The starting design is a nanobody for which the calculation finds no reliable way of sitting on its target, a RelE/ParE family toxin from a type II toxin-antitoxin system of Gemmata. Every structure and binding effect here is computed rather than measured.

Target sequence: MSAVVSPAAQADTMAIALWYDQQPGRYGTAFNEAVRSAIRAISDAPRQFPPAEDAPTGREFREYFIERFQRRVIYQVRGEDVLVVAVIHSSRRPGAWHRNLPADPPSETT

Starting nanobody: QVQLQESGGGLVQAGGSLRLSCAASGSIDSNYFMGWYRQAPGKQREFVAISNKDRTIYAGSVKGRFTISRDNAKNTVYLQMNSLEPEDTAVYYCNVNNLITEYWGQGTQVTVSA

Co-folded model of the target and the binder:
């Protein structure tokens, strides 16, 4: 079992959790726990979850859906290793959200 | 297994400064976040500051007054706290987190007197 979380995905996750802690209910800790559980499930069975919507051909991208928080954990399967590349809000237009991943997460502001 | 050792807490007058340190011992994953949370009596633990190699994030209440920094060679994170106010009185906790595992320190008391 080998999973790595990119620095960008770590930062996205933390920004989302901090946003939840500023809302009624303060769900930031629960969100981080849900992401951690998702990463554990991915590590246990990397190919059990569906391909990521509109994933580039030639590379194995898959997604884990966190229903409670409406977030998708996007990861790449690289042989025996897993790289988590994004944690994003579910998209109404899947292809559109894909194009914005490298620049900013939907909830990130400076 | 990682152990966190906080230091630098204490009593300070309002307007003063303190510098907190948190040294991590043991093996550290290269992708970890290090940072600080605080908890005042009777309140929920709240976020203060967190950093990794790409990003630094502050709570709005401390932005401009607190600065987080890291010494990666020593696996140590610092919190420079300037212009302290009585509202900053709390136990400050170090946190190390790589989204697979999470570690907390025992906490260090910061008390800001009027």

Residues are numbered sequentially along each chain, not by an antibody scheme. Each variant edits the nanobody and is compared with the baseline, the best design so far.

What does D54I/I57V do in CDR2?

Prediction: The pair is predicted to diminish binding and is dropped. It replaces an acid with a hydrophobic side chain and shortens a nearby isoleucine. Neither design settles into a dependable pose, so contacts cannot explain the result.

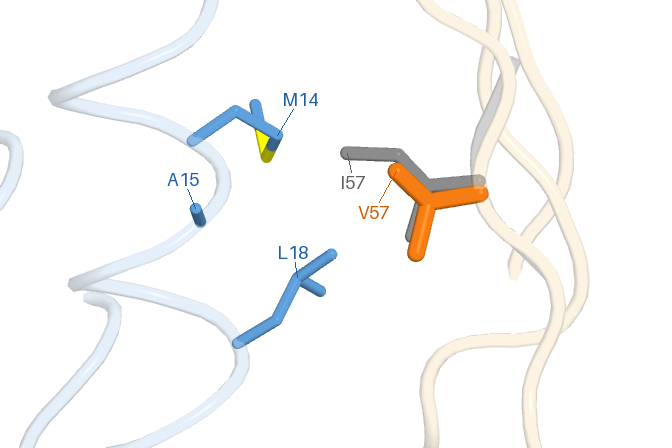
I57V is shown near target M14, A15 and L18, with the old side chain gray, the new one orange and target residues blue. Only one of the repeated predictions is pictured each time, with dashes for its possible hydrogen bonds; the text goes by what most predictions agree on, which may be fewer bonds.

What if two basic CDR2 residues turn hydrophobic, with K53I/R55V?

Prediction: The predicted effect is neutral, and the baseline stays. With branched, nonpolar side chains in place of both positive charges, the nanobody's placement is still uncertain.

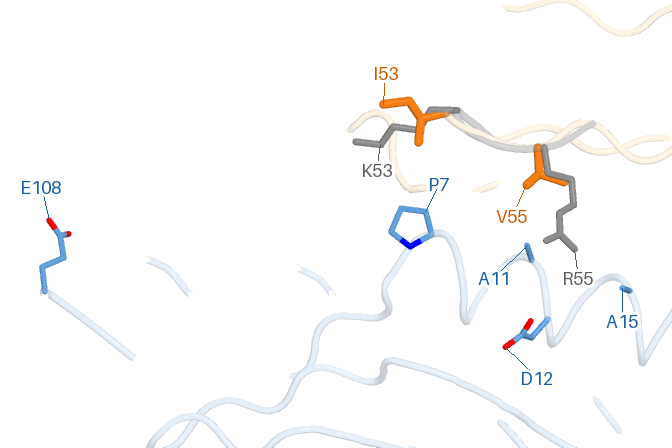
K53I and R55V appear with target P7, A11, D12, A15 and E108.

How does N31V/I50V fare?

Prediction: Computed binding is about unchanged, so the pair is not kept. CDR1 gives up a polar amide and CDR2 loses a methyl group, and no well-defined pose emerges.

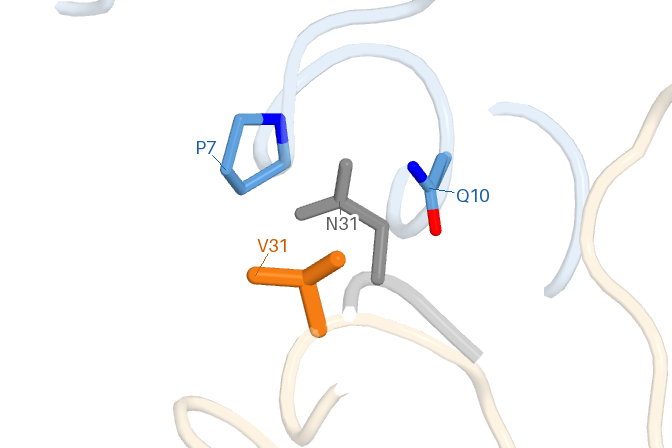
N31V is shown by target P7 and Q10, with the old binder laid onto the new pose.

And I50V/N97D, spanning CDR2 and CDR3?

Prediction: This pair is predicted to boost binding and becomes the baseline. A defined pose appears, with binder V50 against target M14 and binder D97 in a salt bridge with target R36. Aspartate offers that arginine a negative charge that asparagine lacks, which may help orient the nanobody, although neither edit is tested alone.

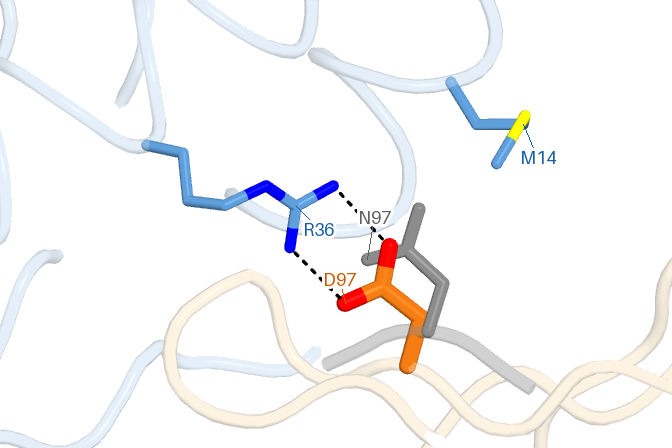
N97D is drawn with target M14 and R36.

What comes of F33Y/N52H, in CDR1 and CDR2?

Prediction: The calculation strongly disfavors it, and it is discarded. In the baseline, binder F33 rests on Q10, A11 and M14 of a target helix, while binder N52 grazes target P7 and Q10. The variant has no reliable pose. Both replacements are larger and may crowd the helix, but their effects cannot be separated.

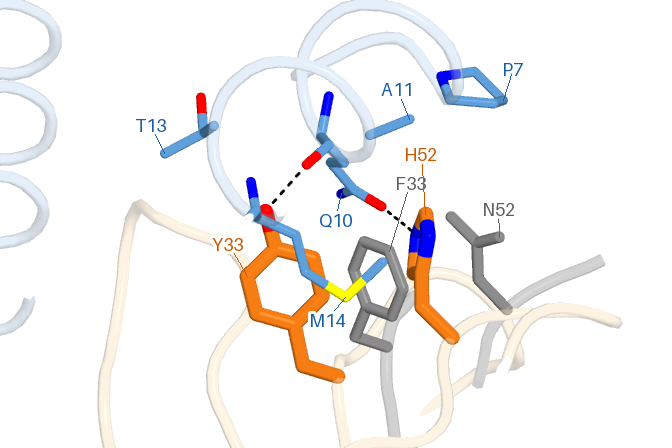
F33Y and N52H appear with target P7, Q10, A11, T13 and M14.

What is the effect of R55K/I100T, in CDR2 and CDR3?

Prediction: It is neither favored nor disfavored, and the baseline stands. Binder R55 lies against target A11, whereas K55 finds no lasting partner. Binder I100 covers A3, V4 and V5 of a target strand, and the smaller, polar threonine reaches only A3. Binder F47 and I57 also leave target M14. In possible compensation, binder Y32 settles on target V5 and S6 and hydrogen-bonds to the V5 backbone.

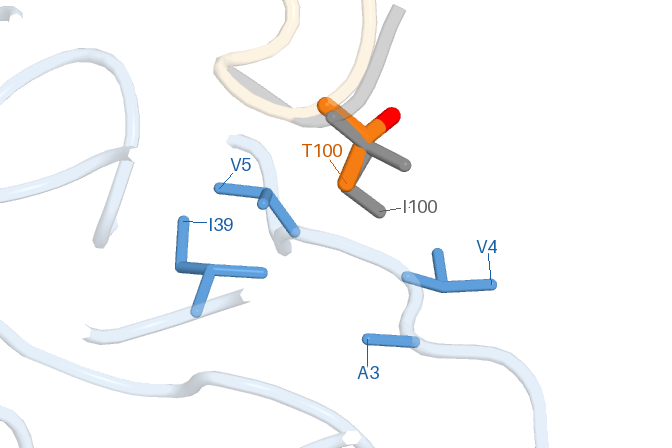
I100T is shown with target A3, V4, V5 and I39.

How does D54V alone play out in CDR2?

Prediction: The predicted effect is positive, and the edit is carried forward. Old and new side chains both lie against target P7. The likely gain is a better chemical match, since valine suits proline's nonpolar ring, while aspartate is costly to shield from water.

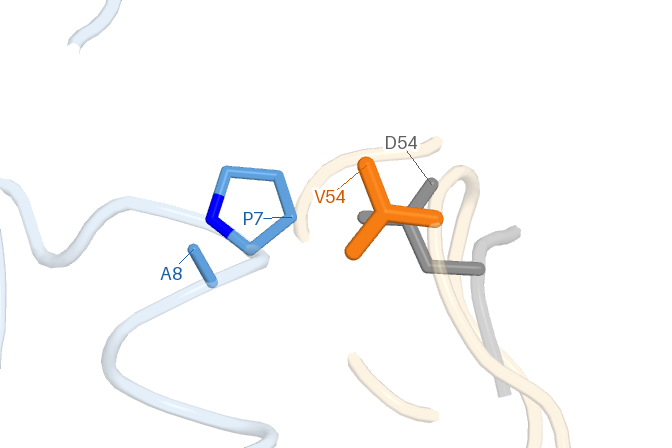
D54V is drawn beside target P7 and A8.

What happens when CDR3 takes D97W/N98H?

Prediction: Modelled binding stays about level, so neither edit is adopted. Binder position 97 trades its salt bridge with target R36 for packing against target Q10, T13 and M14. Binder N98 only brushes target V5 and Q10, while H98 presses on Q10 and hydrogen-bonds to it.

Elsewhere, binder F47, R55 and I57 pick up target Q22, D12 and A15, respectively. However, binder N31 and F33 lose their backbone hydrogen bonds to target Q10, and binder V50 leaves target M14. The gains and losses appear to cancel.

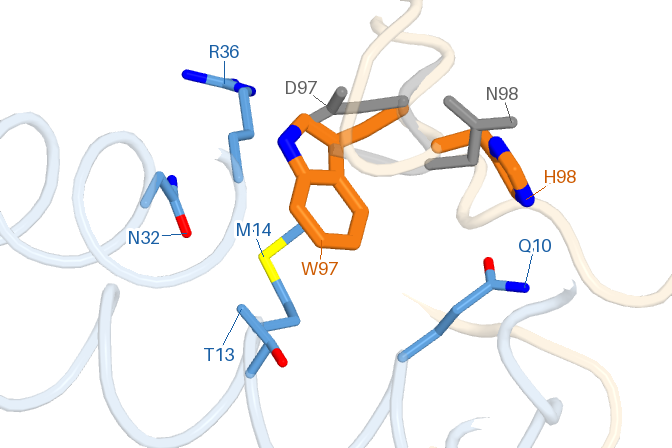
D97W and N98H appear with target Q10, T13, M14, N32 and R36, with the old binder laid onto the new pose.

What about removing a CDR3 side chain with N98G?

Prediction: This is predicted to diminish binding, and N98 stays. Either residue only skims target V5 and Q10, but other contacts shift. Binder I57 gains target L18, and binder L99 gains target V35 and R36. Meanwhile, hydrogen bonds vanish from binder N31 and F33 to target Q10, and from binder N52 to target P7. Asparagine may therefore matter by shaping the loop.

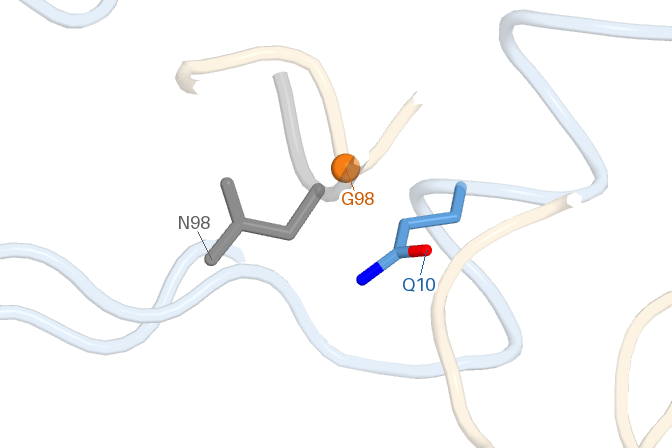
N98G is shown with target Q10.

How does glycine do in CDR2, as N52G?

Prediction: The predicted effect is strongly negative, and the edit is rejected. Binder N52 sits against target P7 and hydrogen-bonds to its backbone. Glycine has no side chain for either job, and the pose becomes uncertain, suggesting that the amide is an anchor.

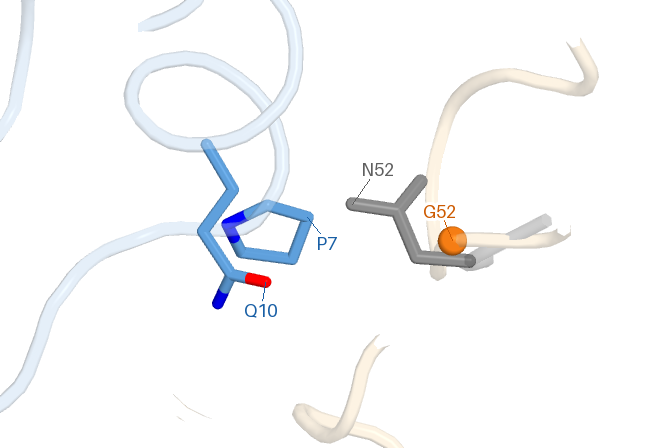
N52G is drawn near target P7 and Q10, with the variant laid onto the earlier design's pose.

What does moving the aromatic bulk within CDR1 do, through N31W/F33A?

Prediction: The calculation favors the pair, making it the baseline. Binder N31 touches target P7 and forms a backbone hydrogen bond to Q10, whereas W31 spreads over target V4, V5, S6, P7, L83, P105 and P106. Binder F33 packs against target Q10 and A11 with a backbone hydrogen bond to Q10, while A33 just grazes Q10 and M14.

Binder N52 also gains a hydrogen bond to target Q10, and binder I57 reaches target A15. The benefit could come from tryptophan's broad surface, the room alanine leaves, or both.

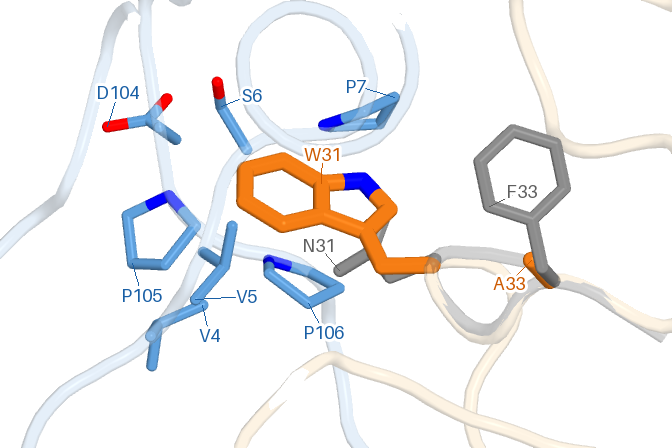
N31W and F33A appear with target V4 through P7 and D104 through P106.

Where does A33V/N98G lead?

Prediction: It is predicted to diminish binding sharply and is set aside. Binder A33 and N98 have only glancing contacts, both near target Q10, yet the variant loses its defined pose. Added bulk in CDR1 and added flexibility in CDR3 could each contribute.

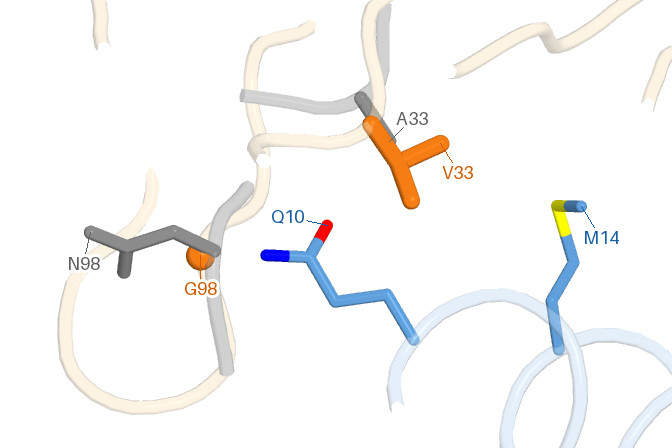
A33V and N98G are shown with target Q10 and M14.

And A33V by itself?

Prediction: The edit is disfavored, though less than the pair, and A33 remains. Valine packs against target Q10 and M14, which alanine hardly reaches, while binder W31 loses target P105. The branched side chain may nudge CDR1 out of position, so closer contact need not mean a better fit.

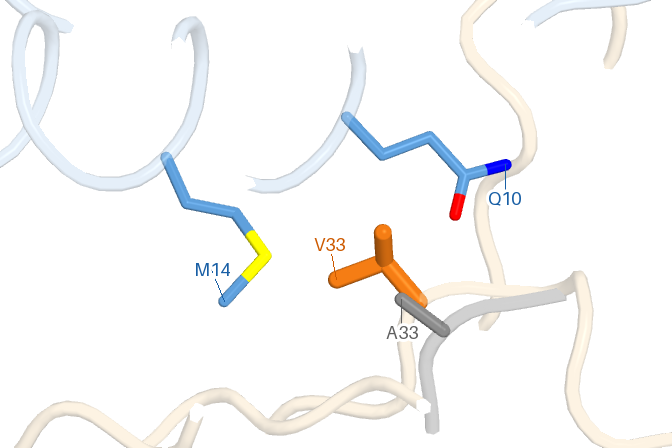
A33V is drawn beside target Q10 and M14.

What does N52G do now that the baseline carries W31 and A33?

Prediction: Again the predicted effect is strongly negative, and N52 is retained. Its hydrogen bonds to target Q10 and the P7 backbone disappear, and glycine keeps no consistent contact. Binder F47 gains target M14 and binder R55 forms a salt bridge with target D12, but these apparently cannot replace the amide.

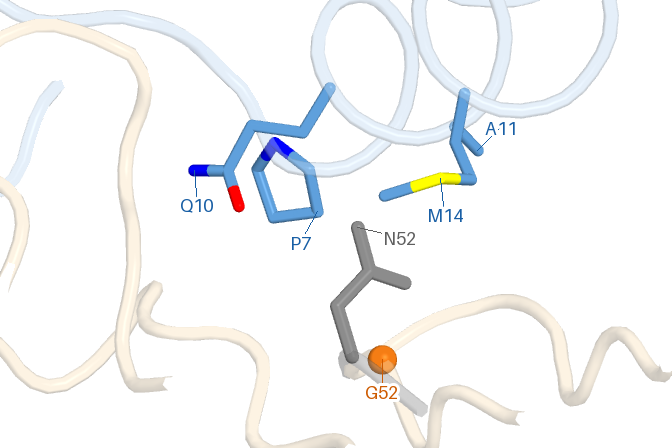
N52G appears with target P7, Q10, A11 and M14.

How does a change of shape, I57L, affect CDR2?

Prediction: It is predicted to boost binding and joins the baseline. Leucine keeps isoleucine's contacts with target M14 and A15 and extends to L18, while binder N52 now also meets M14. The two side chains are equal in size, so branching farther from the backbone probably fits this hydrophobic helix face better.

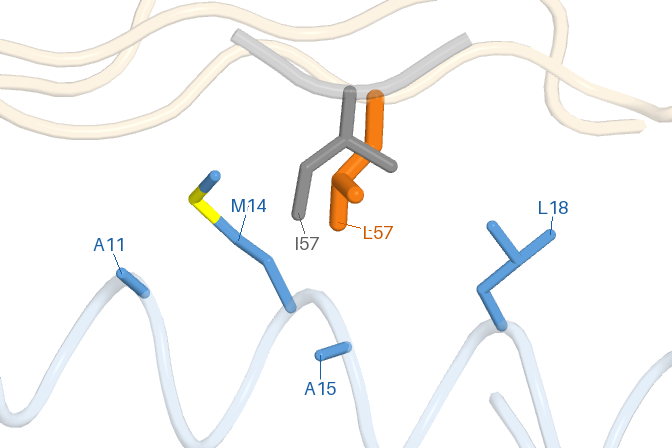
I57L is shown with target A11, M14, A15 and L18.

What follows from W31N/E102L, in CDR1 and CDR3?

Prediction: The predicted effect is positive, and both edits are kept. Restoring binder N31 exchanges tryptophan's packing on target V4 through P7 and L83 for a backbone hydrogen bond to target Q10. Binder E102 forms a salt bridge with target R36, whereas L102 packs against that arginine, plausibly along its nonpolar stem while binder D97 pairs with the charge. Neither edit is isolated, and the contacts alone do not explain the gain.

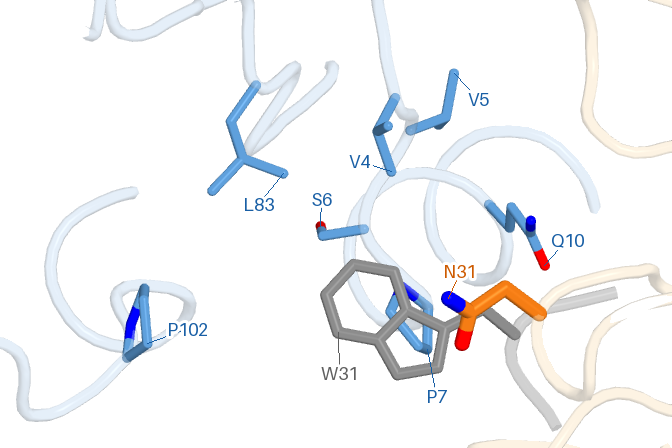
W31N is drawn with target V4 through P7, Q10, L83 and P102.

What if N98K puts a positive charge in CDR3?

Prediction: The calculation heavily disfavors it, leaving the baseline in place. Like asparagine, lysine scarcely meets target V5 and Q10. Binder A33 gains a backbone hydrogen bond to target Q10, but binder L102 loses target R36. These modest changes do not fully account for so large an effect, though a disturbed loop would fit both this result and N98G.

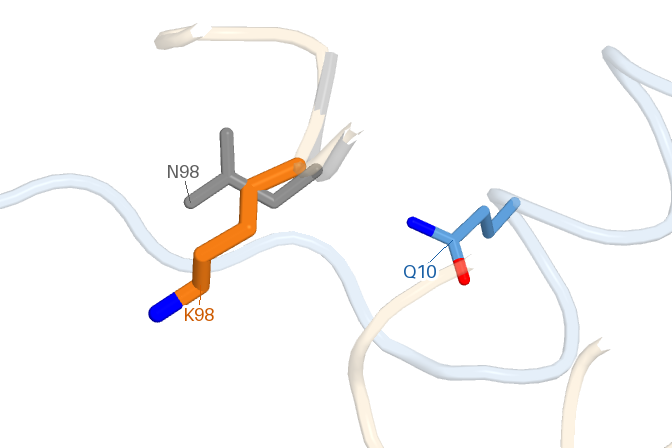
N98K appears beside target Q10.

How does CDR3 respond to L99D/L102Y?

Prediction: The pair is predicted to diminish binding greatly and is not kept. In the baseline, binder L99 nestles among target V5, Q10, T13 and V35, and binder L102 leans on target R36. The variant cannot be placed reliably. Burying an acid in a largely nonpolar site is a plausible cause, but the bulkier tyrosine may contribute too.

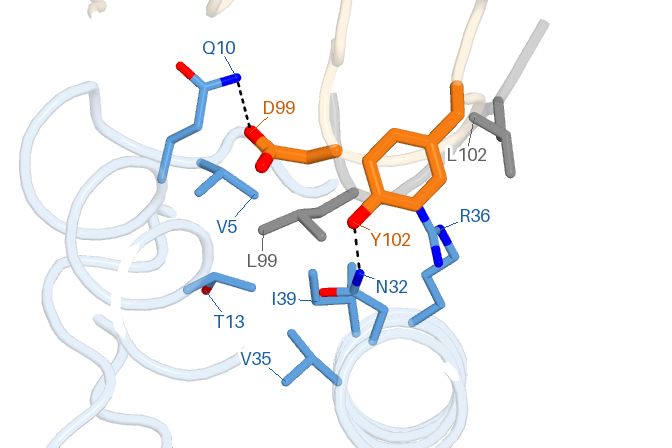
L99D and L102Y are shown with target V5, Q10, T13, N32, V35, R36 and I39.

Which design comes out best overall?

The baseline reached with W31N/E102L is strongly favored over the start and has a confidently predicted interface. With position 31 back to asparagine, its net edits are F33A/I50V/D54V/I57L/N97D/E102L.

Final nanobody: QVQLQESGGGLVQAGGSLRLSCAASGSIDSNYAMGWYRQAPGKQREFVAVSNKVRTLYAGSVKGRFTISRDNAKNTVYLQMNSLEPEDTAVYYCNVDNLITLYWGQGTQVTVSA

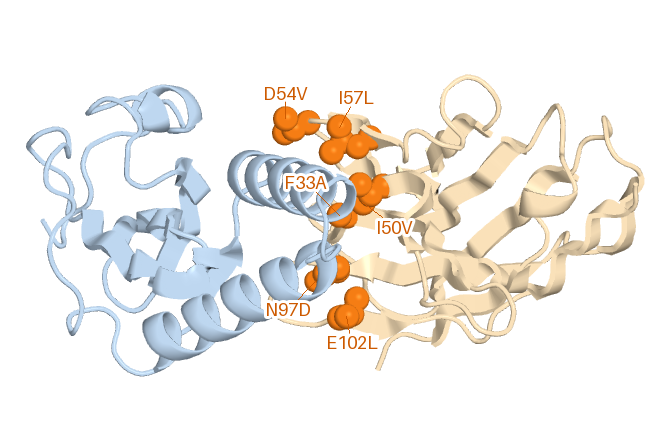
The whole final complex is shown with the target pale blue, the binder pale orange and side chains that differ from the start as orange spheres.

What does this target want from a binder?

The predictions favor medium-sized hydrophobic side chains along the target helix: binder V54 on target P7 and A11, binder V50 on M14, and binder L57 across M14, A15 and L18, with the nanobody's framework F47 also on L18. They also favor a polar anchor, binder N52, hydrogen-bonded to target Q10 and the P7 backbone. Nearby, alanine is preferred to valine at binder position 33, and binder N31 adds a backbone hydrogen bond to target Q10.

In CDR3, the favored design sets binder L99 between the target's strand and helices, with binder I100 on target A3 and V5. Target R36 receives both an acid, binder D97, and a nonpolar neighbor, binder L102.

The predictions argue against removing the binder's N52 side chain or replacing its N98 with glycine or lysine, however little N98 touches the target. On the weaker evidence of paired edits, they also discourage extra bulk at binder position 52 and an acid at position 99.